Mutating a nanobody against a Trypanozoon peptidylprolyl isomerase

The starting design is a 126-residue nanobody (VHH) that sits against a Trypanozoon peptidylprolyl isomerase mainly through its CDR3 loop. The structures and the effect of each mutation all come from computer prediction, and none has been measured.

Target sequence: MPLQYDIITKGTGPCPKAGDSVTVRAAGFFPDGRIFWPAKGGTESFSFRVGLGHVIRGWDEAVLQMPLGEKAKIAMTSEYAYGTKGFPEWGIEPGASLVFEMELVAIN

Starting design: QVQLVESGGGLVQAGGSLRLSCAASGRTFRIRAIGWFRQAPGKEREIVGAISWSGRSTYYADSVRGRVTISRDYAQNTVYLQMNSLKPEDTAVYYCAALVFPAAPDPTYPEVYKYWGQGTQVTVSS

A model of the two together, with the target as the first chain:
């Protein structure tokens, strides 16, 4: 399964459309549960325009289906993340699968 | 949480050189990369180049290829943009910005950068 979406807190608002500016609160983990982001643990807010390839594919696809206010655990294979190259400077090895806990907090 | 301050801007003749500095302070352990952007009057902010916080990976826009070098001073938490062979079209306000978000596969988009400096003016006269 290249992208698995597991609801933690069900959202009731609209889903964003491609091109919308959204704000998410998120944390990133390796499959073994070690946090790789944020560096001090916890979560971090990030705003981006969804569906434009500015973020990894798994984020674009997951957020486009995420209702405002929803919190989910999103597991993705490397094809939906950083691929066979990875991003070793950020601790993401080639071929790494990633897990994110993500909450859609705003559609701007 | 991360503060960035650019310096080194000024007036320079075409063909000349200039080195800009970006001093980072605060919670610098959050930084994944520093990007240099520029904005000319009436134009959108555009990437000049970027360097990973480790200093091992760099990117340069085609418009400046071969004329700029980005480097990092680890002891001073400072990133430099060395610009050579300057042209009048390089005239712009230059900004440094910090990328703290690992899920951004394309660091050329300004919107993926969370923290920004105030900018420093570079003016290249003919």
């Amino acid at each position: 399964m290249p992208l698995q979406y597991d609801i933690i807190t069900k959202g009731t608002g609209p889903c964003p459309k491609a091109g919308d500016s959204v704000t998410v609160r998120a944390a990133g983990f390796f499959p073994d549960g070690r946090i790789f982001w944020p560096a001090k643990g916890g979560t971090e807010s990030f705003s981006f325009r969804v569906g434009l390839g500015h973020v990894i594919r798994g984020w674009d696809e997951a957020v486009l289906q995420m209702p405002l206010g929803e919190k989910a655990k999103i597991a993705m294979t490397s094809e939906y993340a950083y691929g066979t190259k990875g991003f070793p400077e950020w601790g993401i090895e080639p071929g790494a699968s990633l897990v994110f806990e993500m909450e859609l907090v705003a559609i701007n | 949480q991360v503060q960035l301050v650019e310096s080194g801007g000024g007036l320079v003749q075409a063909g000349g050189s200039l080195r800009l500095s970006c001093a980072a302070s605060g919670r610098t352990f959050r930084i994944r990369a520093i990007g240099w952007f520029r904005q000319a009057p009436g134009k959108e902010r555009e990437i000049v180049g970027a360097i990973s916080w480790s200093g091992r990976s760099t990117y340069y826009a085609d418009s400046v290829r071969g004329r700029v070098t980005i480097s990092r001073d680890y002891a001073q938490n400072t990133v430099y943009l060395q610009m050579n062979s300057l042209k009048p079209e390089d005239t712009a306000v230059y900004y440094c910005a910090a990328l703290v978000f690992p899920a951004a596969p394309d660091p050329t988009y300004p919107e993926v950068y969370k923290y920004w400096g105030q900018g420093t003016q570079v003016t290249v006269s003919s």

Numbering runs sequentially along each chain, with no antibody scheme. In CDR3, Phe101, Pro102 and Ala103 lie in a hydrophobic pocket lined by the target's Trp37, Phe46, Val55, Ile56, Trp59 and Tyr82. Further along, Tyr109, Glu111 and Val112 gather around the target's His54. The binder's Arg30 and Lys114 form salt bridges with the target's Glu44, and CDR2 meets the target's Glu89.

Each step mutates the binder and is compared with the parent sequence, meaning the best design so far.

Step 1. The mutations are leucine 99 to tyrosine and alanine 103 to proline, both in CDR3. Leu99 has no steady target contact, while Ala103 touches the target's Ile56 and Trp59 and hydrogen-bonds through its backbone to Ile56 and Tyr82. This variant is predicted to lose affinity, and no reliable pose emerges. Proline lacks a backbone NH and stiffens the loop, which could disturb that bonding, but the tyrosine may contribute too.

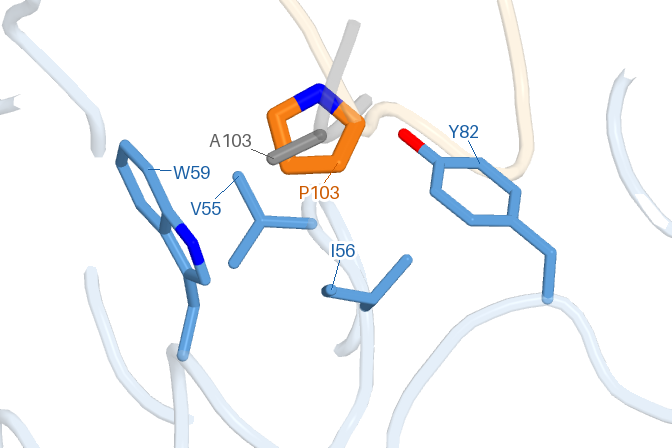
Alanine 103 to proline near the target's Val55, Ile56, Trp59 and Tyr82, with the old side chain gray, the new one orange and target residues blue. In every panel, a dashed line is a polar contact in that particular model; only those that persist from model to model count as bonds in the text.

Step 2. Lysine 114 to histidine changes a CDR3 residue that forms a salt bridge with the target's Glu44 and a hydrogen bond to the backbone of Ser45. Once it is made, the predicted interaction is undermined. The variant has no dependable placement, plausibly because histidine is shorter and mostly uncharged, a poor partner for a carboxylate.

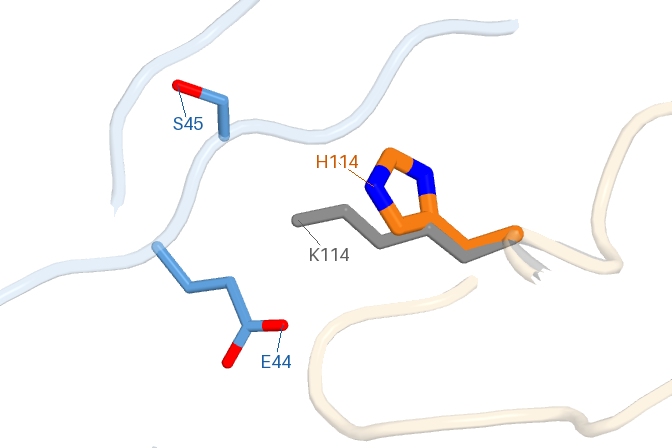
Lysine 114 to histidine, overlaid on the parent's pose, with the target's Glu44 and Ser45.

Step 3. The binder is altered by serine 54 to asparagine in CDR2, where the serine hydrogen-bonds to the target's Glu89. Its modelled grip is loosened, and the pose becomes uncertain. Asparagine can also donate a hydrogen bond, so its greater length or different geometry may be the problem.

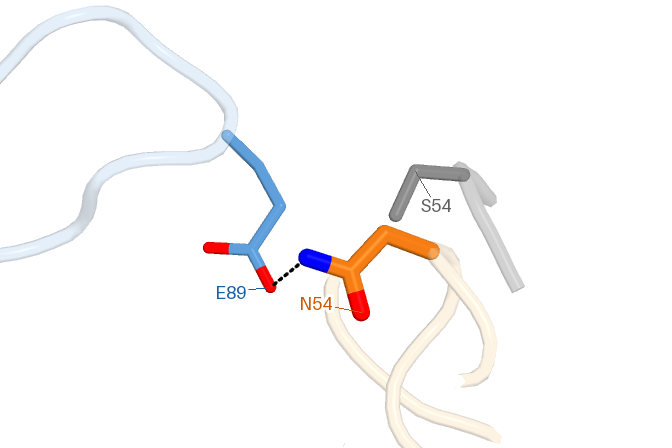
Serine 54 to asparagine beside the target's Glu89.

Step 4. Valine 100 to serine comes with glutamate 111 to aspartate. Val100 makes a backbone hydrogen bond to the target's Trp37, and Glu111 rests on and hydrogen-bonds to His54. Here the call is that predicted binding is sharply up. Ser100 keeps the backbone bond. Asp111 retains His54 while also lying against the target's Arg49 and bonding to its backbone, though the binder's Pro105 loses touch with Val55. The shorter acid seems to fit this spot well, but the credit cannot be divided between the mutations. Both enter the parent sequence.

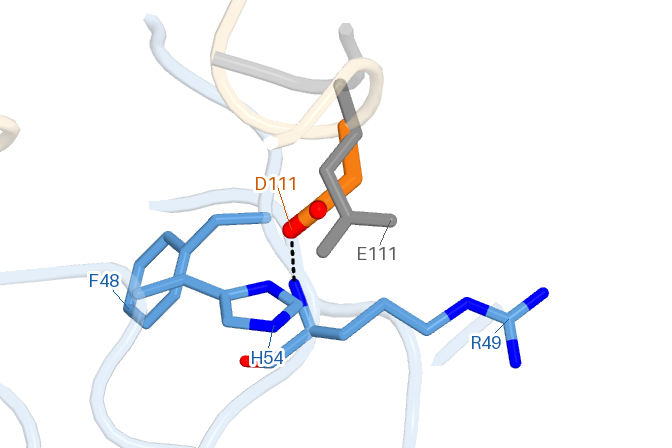
Glutamate 111 to aspartate among the target's Phe48, Arg49 and His54.

Step 5. Valine 112 to alanine trims a CDR3 side chain that lies against the target's Phe46 and His54. The Ala112 variant is predicted to lose a great deal of affinity. It finds no reliable pose, and a lone methyl group probably leaves too much space unfilled between those rings.

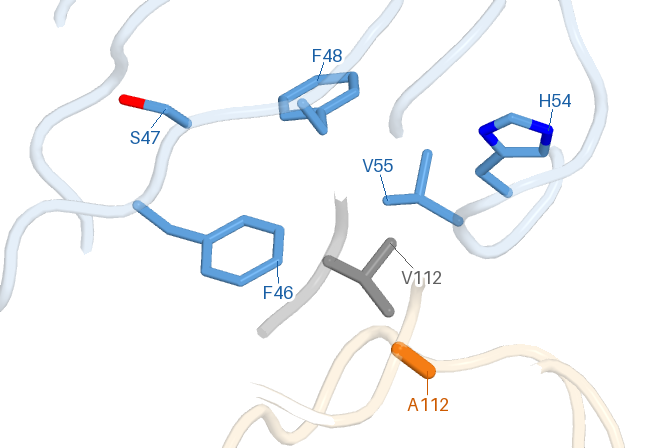
Valine 112 to alanine with the target's Phe46, Ser47, Phe48, His54 and Val55.

Step 6. Next come serine 100 to threonine and lysine 114 to alanine. Ser100 has the backbone bond to the target's Trp37, and Lys114 holds Glu44 and Ser45. Once both are made, the computed interaction is badly undermined. Thr100 only grazes Trp37, Glu44 and Trp90, and Ala114 has no lasting contact. Losing the salt bridge would agree with step 2, although threonine's branch, which resembles the original valine's, may also matter.

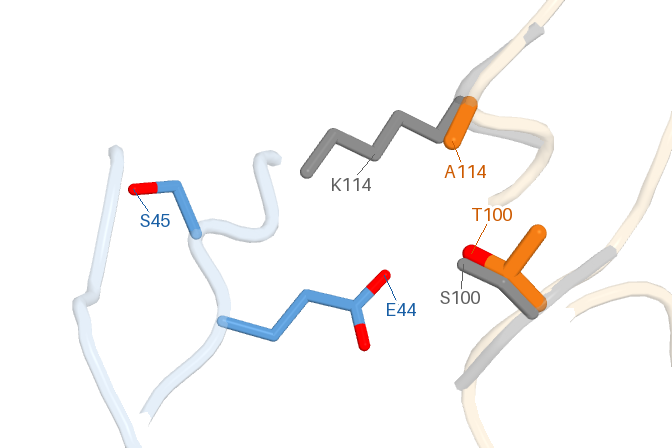
Serine 100 to threonine and lysine 114 to alanine, with the target's Glu44 and Ser45.

Step 7. The binder is altered by aspartate 111 to serine, at the residue bridging the target's Arg49 and His54. Its predicted grip is greatly loosened. Ser111 keeps only a hydrogen bond to His54, which suggests that reaching Arg49, perhaps helped by opposite charges, is an important part of the aspartate's job.

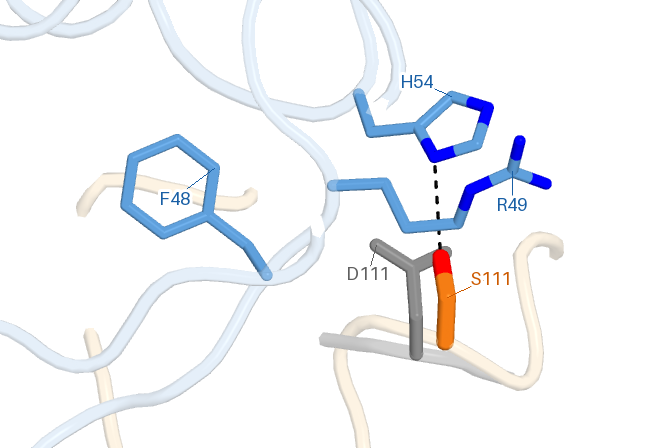
Aspartate 111 to serine near the target's Phe48, Arg49 and His54.

Step 8. Valine 112 to tyrosine puts a large ring where the valine meets the target's Phe46 and His54. The call is that modelled binding is far down, with no trustworthy pose. Taken with step 5, this suggests a snug space that alanine underfills and tyrosine overcrowds.

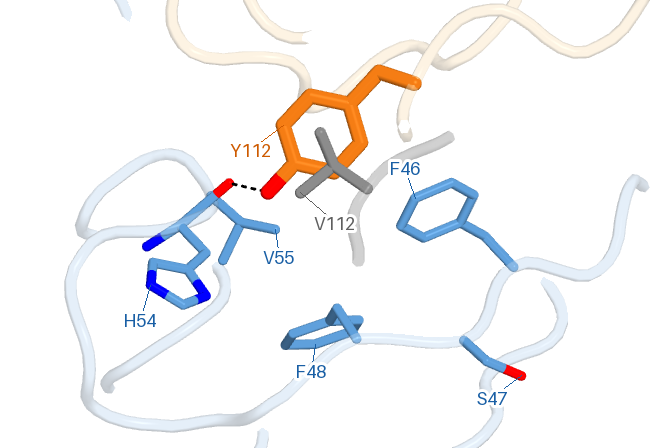
Valine 112 to tyrosine with the target's Phe46, Ser47, Phe48, His54 and Val55.

Step 9. Phenylalanine 101 to asparagine replaces a ring that sits against the target's Trp37, Phe46 and Trp59. The Asn101 variant is predicted to gain affinity. Asparagine still touches Phe46 and Trp59, and the binder's Pro102 now reaches Phe46 too. A polar residue is a surprise in an aromatic pocket, but its smaller size may let the loop settle better. The mutation joins the parent sequence.

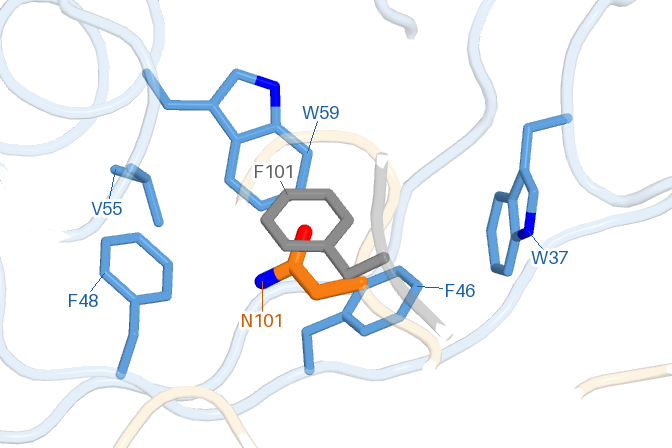
Phenylalanine 101 to asparagine among the target's Trp37, Phe46, Phe48, Val55 and Trp59.

Step 10. Tyrosine 109 to glutamine changes a CDR3 residue resting on the target's His54. Once it is made, the predicted interaction is severely undermined. Gln109 still touches His54 and even adds a hydrogen bond, so the contacts alone do not explain the drop. A flat, rigid ring may suit the histidine better than a flexible amide does.

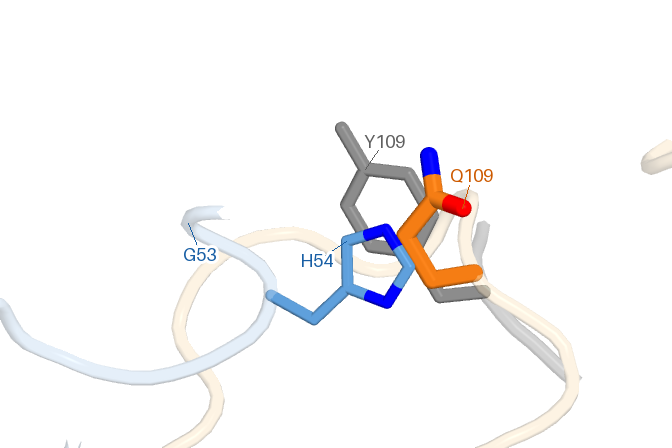
Tyrosine 109 to glutamine beside the target's Gly53 and His54.

Step 11. The binder is altered by serine 52 to alanine in CDR2, where the serine now only brushes the target's Glu89. Its computed grip stays about as it was. Alanine makes the same faint contact, so the hydroxyl appears to add little in this design. The parent keeps Ser52.

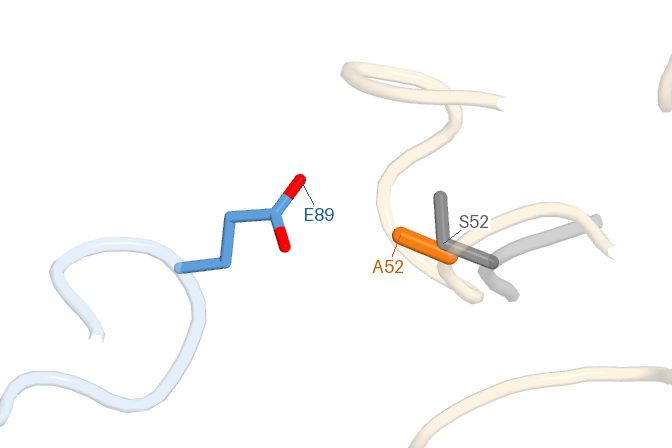
Serine 52 to alanine near the target's Glu89.

Step 12. Arginine 32 to phenylalanine changes a CDR1 residue lying against the target's Trp90. The call is that predicted binding is roughly flat. Phe32 keeps Trp90 and adds the target's Phe87, so ring packing may simply replace what arginine offered against tryptophan. Arg32 stays in the parent.

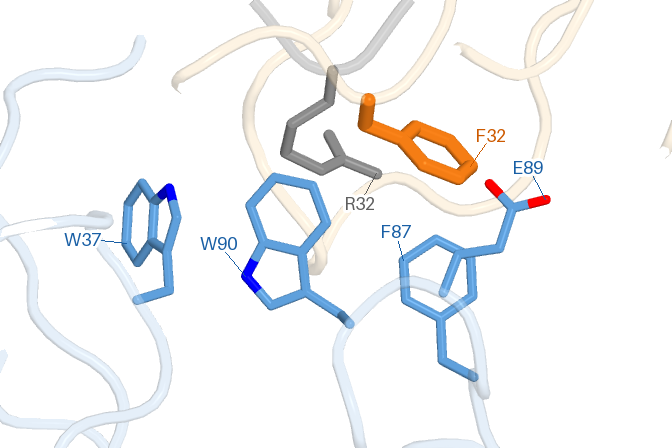
Arginine 32 to phenylalanine with the target's Trp37, Phe87, Glu89 and Trp90.

Step 13. Aspartate 111 to asparagine removes the charge from a residue that touches the target's Phe48, Arg49 and His54 and hydrogen-bonds to His54 and the Arg49 backbone. This variant is predicted to lose much of its affinity. Asn111 only skims His54, and the binder's Arg30 no longer lies against Glu44. With size nearly unchanged, this and step 7 point to the carboxylate itself as the important feature.

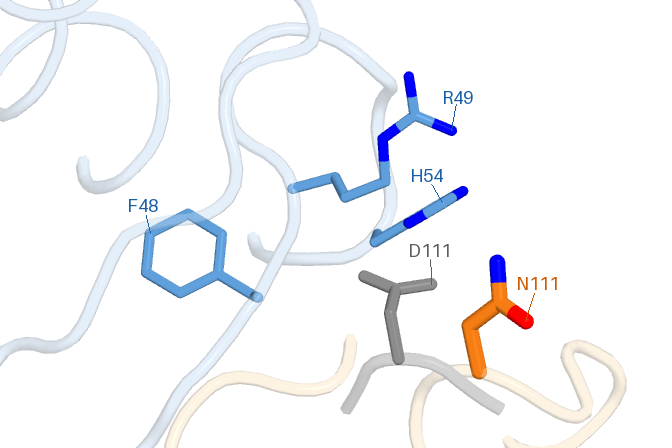
Aspartate 111 to asparagine near the target's Phe48, Arg49 and His54.

Step 14. Arginine 30 to serine is paired with asparagine 101 to arginine. Arg30, in CDR1, forms a salt bridge with the target's Glu44, and Asn101 touches Phe46 and Trp59. Once both are made, the modelled interaction is heavily undermined, and no reliable pose remains. The lost salt bridge, a long charged chain in the hydrophobic pocket, or both could be responsible.

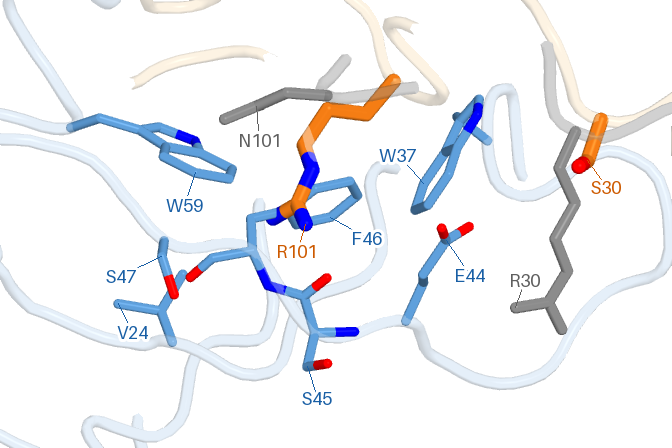
Asparagine 101 to arginine and arginine 30 to serine, overlaid on the parent's pose, with target residues including Trp37, Glu44, Phe46 and Trp59.

Step 15. The binder is altered by tyrosine 109 to histidine, again at the residue resting on the target's His54. Its predicted grip is essentially unchanged. His109 touches and hydrogen-bonds to His54, while the binder's Ser52 and Ser57 gain hydrogen bonds to Glu89. Glutamine also bonded to His54 yet fared much worse, so the ring is probably what counts. The parent keeps Tyr109.

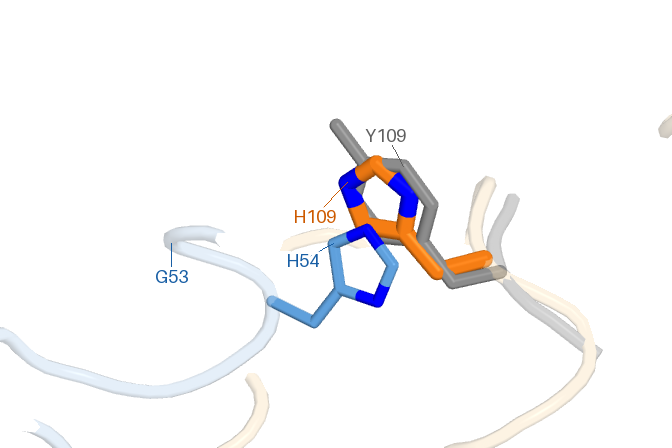
Tyrosine 109 to histidine beside the target's Gly53 and His54.

Step 16. Proline 107 to phenylalanine changes a CDR3 residue with no steady target contact. The call is that predicted binding is up. Phe107 lies against the target's Phe87 and Trp90. Elsewhere, the binder's Arg32 reaches Trp37, Ser52 bonds to Glu89, and Arg56 rests on Glu89. The new ring likely covers aromatic surface that proline left unused, and it is carried into the parent sequence.

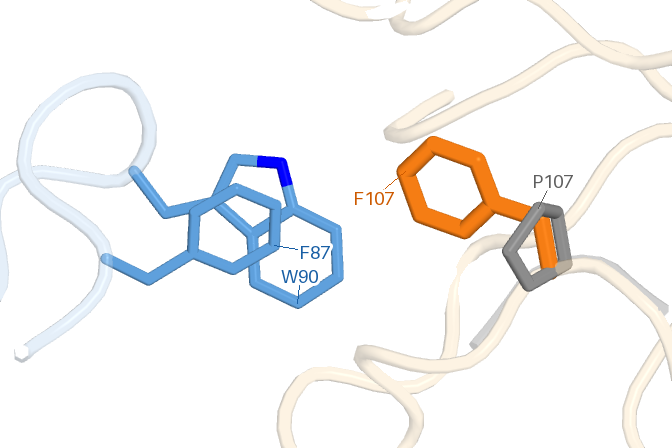
Proline 107 to phenylalanine with the target's Phe87 and Trp90.

Step 17. Arginine 32 to tryptophan replaces a side chain now touching the target's Trp37 and Trp90. The Trp32 variant is predicted to lose affinity. It contacts Phe87 and Trp90 but gives up Trp37. The binder's Phe29, Asn101 and Pro102 gain contacts, while Arg30 slips off Trp37 and Glu44, and Arg56 off Glu89. Phenylalanine was tolerated here before Phe107 arrived, so a larger ring may be crowding a patch that is now occupied.

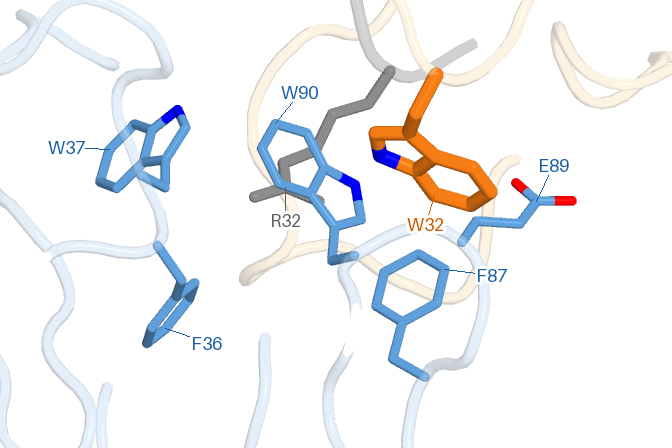
Arginine 32 to tryptophan with the target's Phe36, Trp37, Phe87, Glu89 and Trp90.

The best design overall is the one from step 16. It carries valine 100 to serine, phenylalanine 101 to asparagine, proline 107 to phenylalanine and glutamate 111 to aspartate. It is predicted to bind far better than the start, with a confidently modelled interface in which Ser100 also hydrogen-bonds to the target's Glu44.

Final design: QVQLVESGGGLVQAGGSLRLSCAASGRTFRIRAIGWFRQAPGKEREIVGAISWSGRSTYYADSVRGRVTISRDYAQNTVYLQMNSLKPEDTAVYYCAALSNPAAPDFTYPDVYKYWGQGTQVTVSS

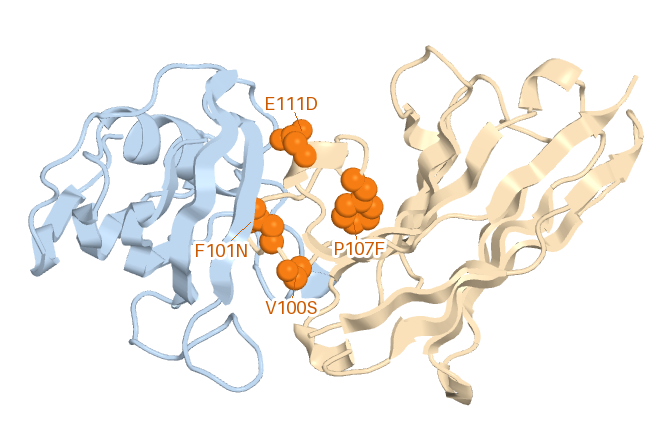
The whole final complex, with the target pale blue, the binder pale orange and the side chains that differ from the start as orange spheres.

For this target, the predictions favor an interface carried by CDR3. In the pocket around the target's Phe46 and Trp59, they favor a compact Asn101, followed by Pro102 and Ala103 with their backbone bonds to Tyr82 and Ile56. Around the target's His54, they favor a ring at binder position 109, aspartate at 111 reaching to Arg49, and a valine-sized side chain at 112. The target's Glu44 is best met by Lys114, with Ser100 and Arg30 nearby, while its Phe87 and Trp90 suit an aromatic residue at 107. Facing Glu89, serine is preferred at binder position 54, whereas 52 tolerates alanine.

The predictions argue against neutral replacements for Asp111, a much smaller or larger residue at 112, glutamine at 109, histidine at 114, asparagine at 54, and tryptophan at 32 alongside Phe107. Tyr99 with Pro103, Thr100 with Ala114, and Ser30 with Arg101 are also disfavored, though only as pairs. Extra contacts alone are a poor guide, since several variants gain them with no predicted benefit.